# Interface mutants of a minibinder against a Eubacteriales nucleotidyl transferase domain protein

The starting design is an 84-residue helical minibinder that rests its second and third helices, and the loop after them, against a polymerase nucleotidyl transferase domain-containing protein from Eubacteriales.

Target sequence: MLNIETIKTKAVPIFKNYGVNQAYIFGSFARGEQNQDSDIDFLIEYDPNADFTLFELVELKYALEEAFHRKVDVVTQGALSKYIRPYVLKDRKAIM

Starting design: MSRKERLLKALEEFYKKLEEKGDLNEARETVKSIVKDMLEAKLSPEEKKIKSRDLKPIATVLVDTEDFEEFKKKVREIIKKKKQ

The two binder helices enclose a hydrophobic patch formed by target L54, F55 and V58, while the loop reaches target Y46, T76 and G78. All structures and effects described here come from computation, not from experiment. Residues belong to the binder unless marked as the target's.

## V35→L + V63→L

V35 lies against target F55 and V58, and V63 against target F52, T53, L54 and L57. The double mutant is predicted to bind far worse. It has no reliable pose, though the longer leucines may crowd the interface.

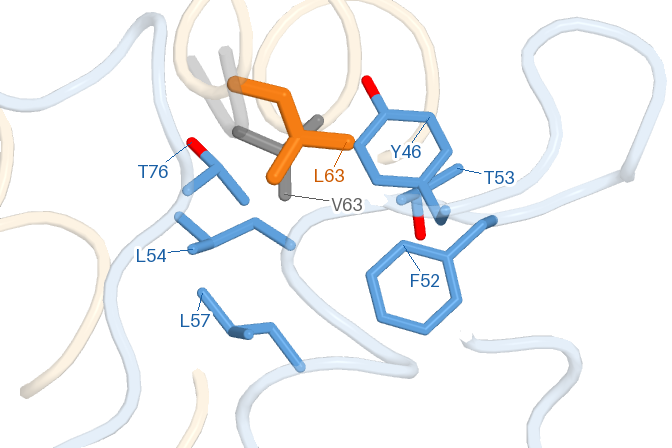
V63→L beside target F52, T53, L54 and L57, with the old side chain gray, the new one orange and target residues blue. In every panel, a dashed line is a polar contact in that particular model; the discussion ignores those that don't recur across predictions.

## D64→P

In the loop, D64 hydrogen-bonds to target Y46, T76 and the backbone of G78. Proline is expected to reduce affinity sharply. The complex cannot be modelled with confidence, plausibly because proline lacks the carboxylate and restricts the backbone.

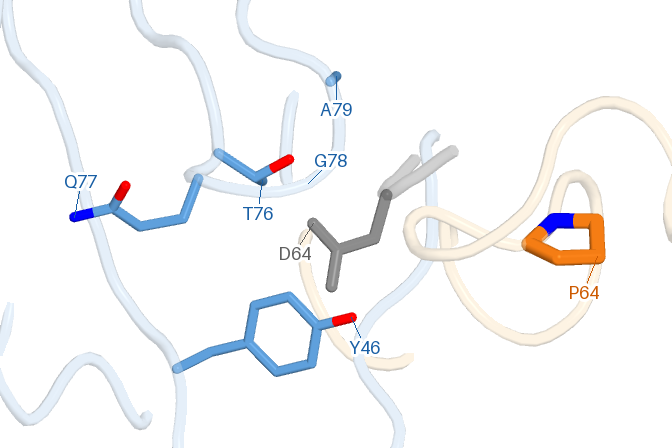
D64→P, laid onto the earlier pose, near target Y46, T76 and G78.

## V35→S + D64→L

Serine replaces the valine touching target F55 and V58, and leucine replaces the loop's hydrogen-bonding aspartate. Together they are predicted to diminish binding greatly. No dependable pose emerges, and lost packing, lost hydrogen bonds or both could be responsible.

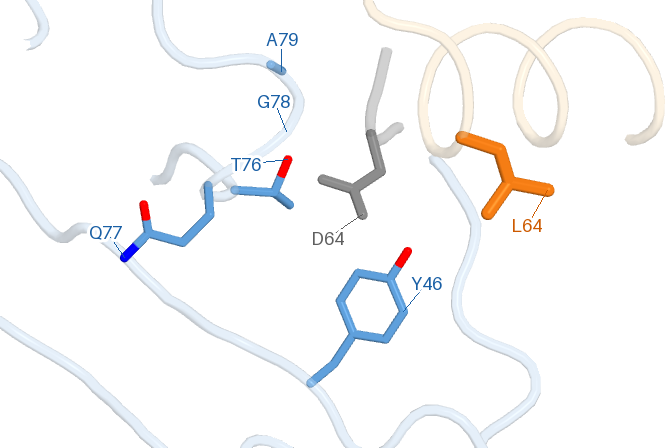
D64→L, superimposed on the earlier pose, with target Y46, T76 and G78.

## K36→L

K36, on helix 2, leans on target Y62. The leucine mutant is predicted to bind worse. Its placement is uncertain, so contacts offer no explanation.

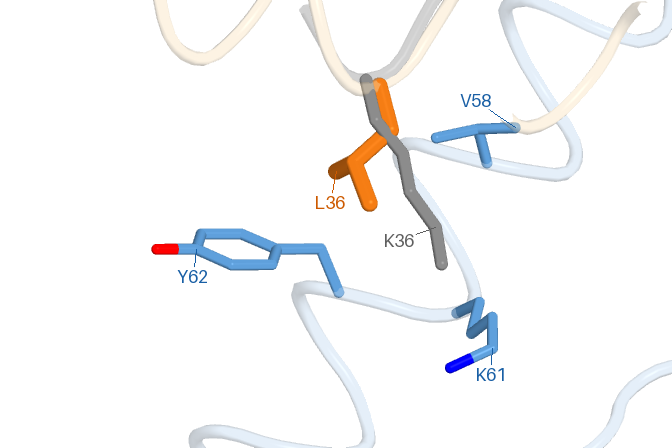
K36→L with target V58, K61 and Y62.

## S52→R

S52, on helix 3, touches target F55. Arginine is expected to enhance affinity greatly, and this mutant replaces the start as the working design. R52 keeps the aromatic contact and adds salt bridges to target E56 and E59. Its length and positive charge probably let it engage an acidic pair beyond serine's reach.

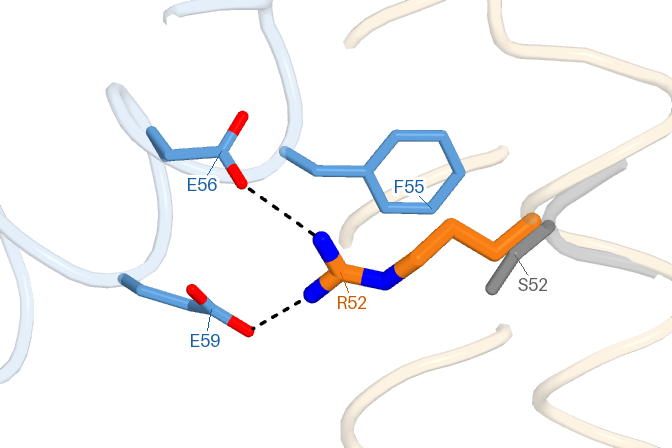
S52→R with target F55, E56 and E59.

## S33→E

S33 sits on helix 2 without a steady target contact. Glutamate here is predicted to diminish binding. E33 also finds no stable partner, and small shifts in the loop's contacts do not clearly explain the result.

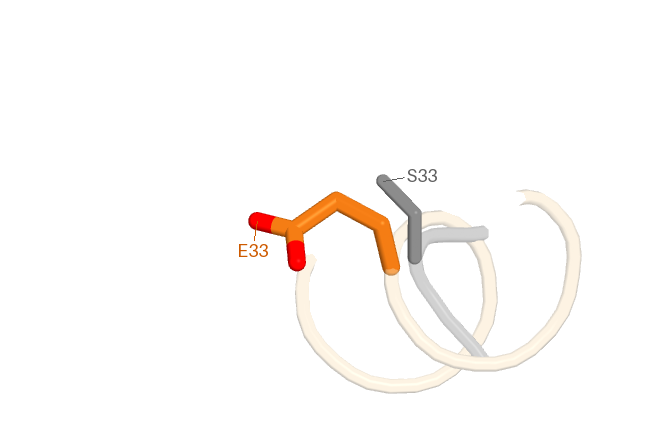
S33→E, with no target residue close enough to draw.

## R28→F + D64→L

In the working design, R28 of helix 2 rests on target A79, and D64 retains its bonds to target Y46, T76 and G78. This mutant is predicted to bind much worse. It yields no trustworthy pose, like the earlier mutants lacking D64, although F28 may also contribute.

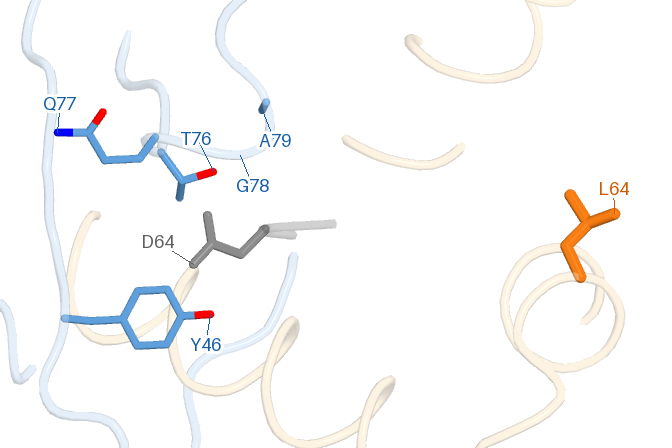
D64→L, placed on the earlier pose, beside target Y46, T76 and G78.

## E66→I

Loop residue E66 touches target G78 and forms a salt bridge with target R85. Isoleucine is expected to reduce affinity. It still meets the glycine but cannot pair with the arginine, which suggests that the charge matters.

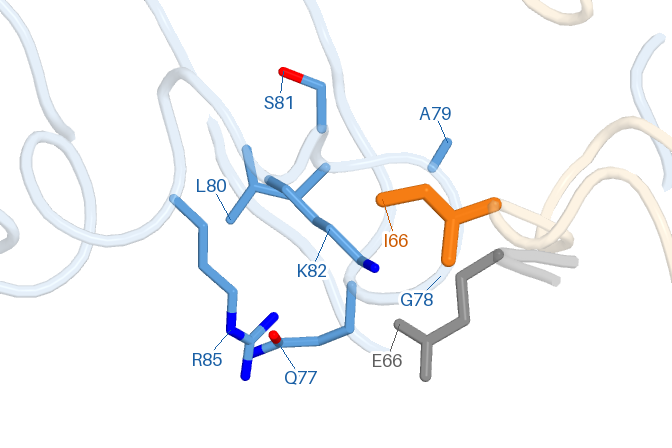
E66→I near target G78, K82 and R85.

## K80→E

K80 lies on helix 4 and has no lasting contact with the target. Reversing its charge leaves predicted binding about the same, and the mutation is not kept. E80 likewise stays out of the interface, the likely reason for its neutrality.

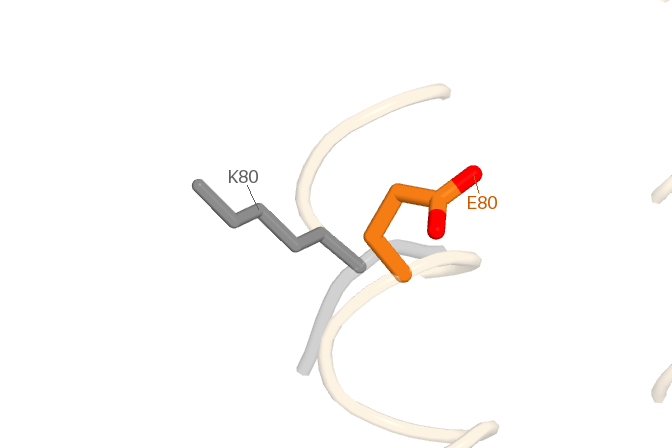
K80→E, with no target residue within drawing range.

## V35→W + L39→K

On helix 2, V35 contacts target F55 and V58, and L39 contacts target V58 and E59. Predicted binding diminishes steeply. Both new side chains form polar bonds with target E59, but M38 leaves target F55 and E40 loses its hydrogen bond to target Y62. Tryptophan's bulk may displace the helix, though the two effects cannot be separated.

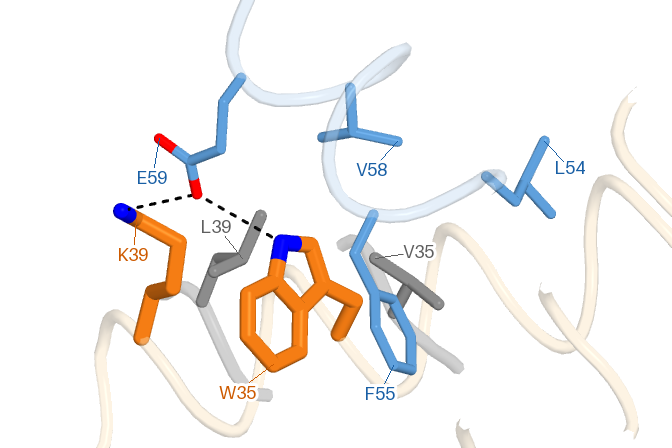
V35→W + L39→K with target L54, F55, V58 and E59.

## V35→L

The valine against target F55 and V58 now changes alone. With leucine, the design is predicted to bind worse. L35 keeps only target F55, L39 loses target V58, and the bond from E40 to target Y62 disappears. The site seems to fit a compact, branched side chain best.

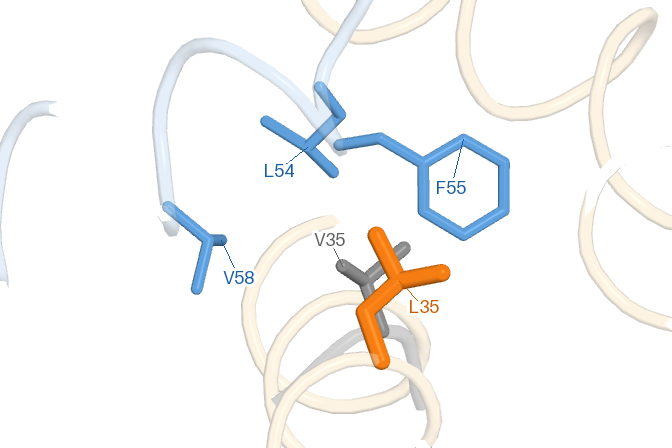
V35→L beside target L54, F55 and V58.

## S33→E + M38→I

S33 has no steady partner, whereas M38, further along helix 2, touches target F55. The pair is predicted to boost binding, and both mutations enter the working design. I38 keeps target F55, L39 joins it there, and V35 gains target L54, while E33 remains unengaged. Because S33→E alone is unfavorable, the gain probably comes from the more rigid isoleucine seating the helix better, although M38→I is not tested by itself.

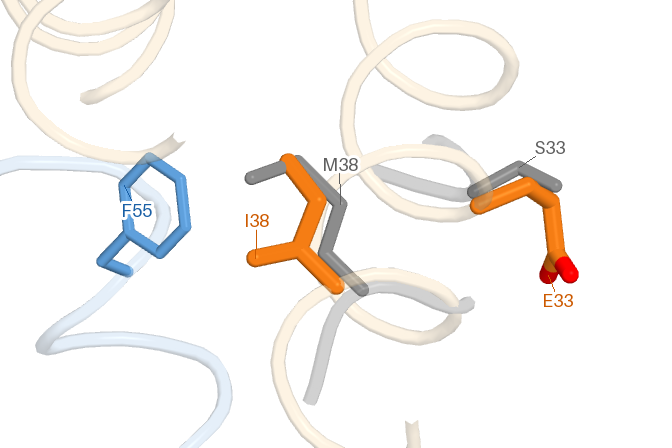
S33→E + M38→I with target F55.

## A59→D

A59, on helix 3, nestles against target L54 and F55 and shares a backbone hydrogen bond with that leucine. Aspartate is expected to reduce affinity severely. D59 hydrogen-bonds to target T53 and the backbone of target L54, but loses target F55. Burying a charge beside the hydrophobic patch likely costs more than these bonds return.

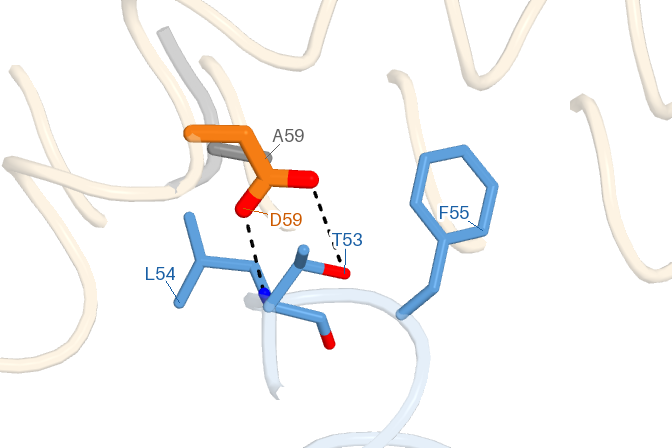
A59→D with target T53, L54 and F55.

## R52→F

R52 lies on target F55 and pairs with target E56 and E59. Much worse binding is predicted for phenylalanine. The new ring still touches target F55, but the salt bridges vanish, and I38 and L39 lose that same aromatic partner. As with serine, packing without positive charge appears to be the poorer option.

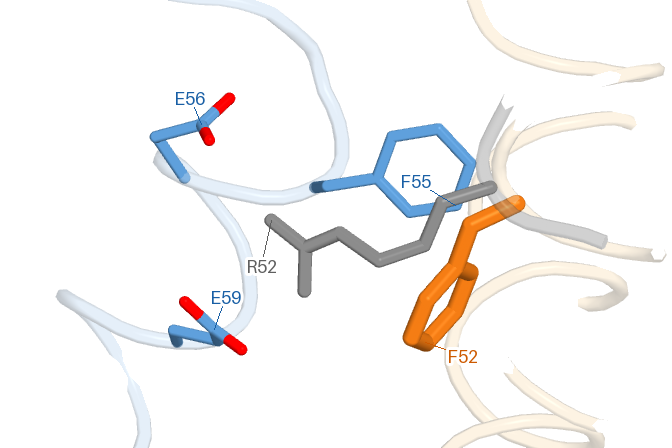
R52→F beside target F55, E56 and E59.

## R28→N

R28 now only grazes target L54 and A79. Asparagine is predicted to diminish binding greatly. N28 makes no steady contact, but losing such marginal interactions does not account for so large an effect.

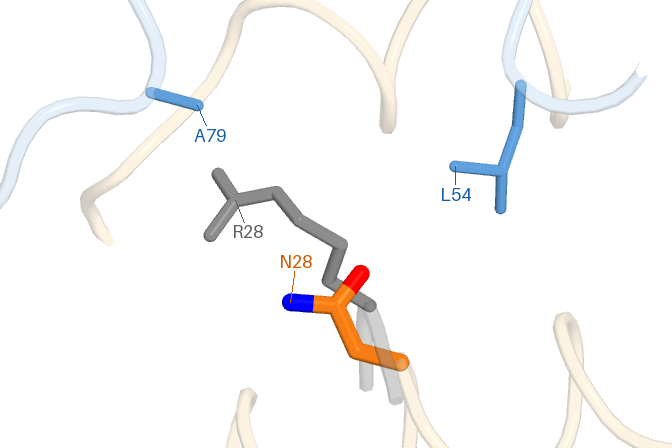
R28→N near target L54 and A79.

## L62→A

L62, late in helix 3, contacts target L54. Alanine is expected to enhance affinity and is carried forward. A62 preserves that contact and R28 regains target A79, although E66 loses a backbone hydrogen bond to target G78. The smaller side chain may give the target's leucine more room between the helices.

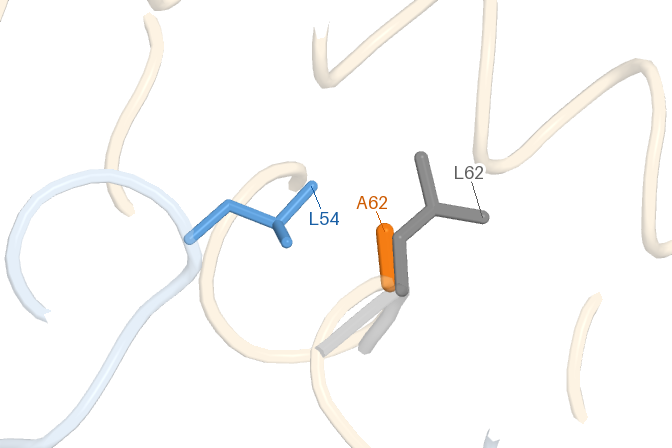
L62→A beside target L54.

## The final design and the target's preferences

The best design of the series carries S33→E + M38→I + S52→R + L62→A. Its interface is modelled with confidence, and it is predicted to bind far better than the start.

Final design: MSRKERLLKALEEFYKKLEEKGDLNEARETVKEIVKDILEAKLSPEEKKIKRRDLKPIATVAVDTEDFEEFKKKVREIIKKKKQ

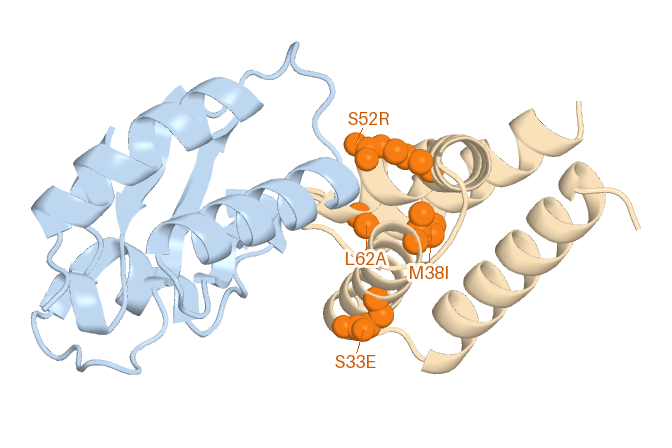
The final complex, with the target pale blue, the binder pale orange and side chains that differ from the start as orange spheres.

The predictions favor compact nonpolar side chains around target L54, F55 and V58: valine at binder position 35, alanine at 59 and 62, and probably isoleucine at 38. V31, L39, L55 and V63 complete this surface. At its edge, they favor complementary polar groups, with R52 facing target E56 and E59, E66 facing target R85, and D64 bonding to target Y46, T76 and G78. They also favor keeping R28, for reasons its contacts leave unclear.

The changes to avoid, by the same predictions, are added bulk at 35, leucine at 36, a buried carboxylate at 59, and nonpolar replacements for the charged side chains at 52, 64 and 66.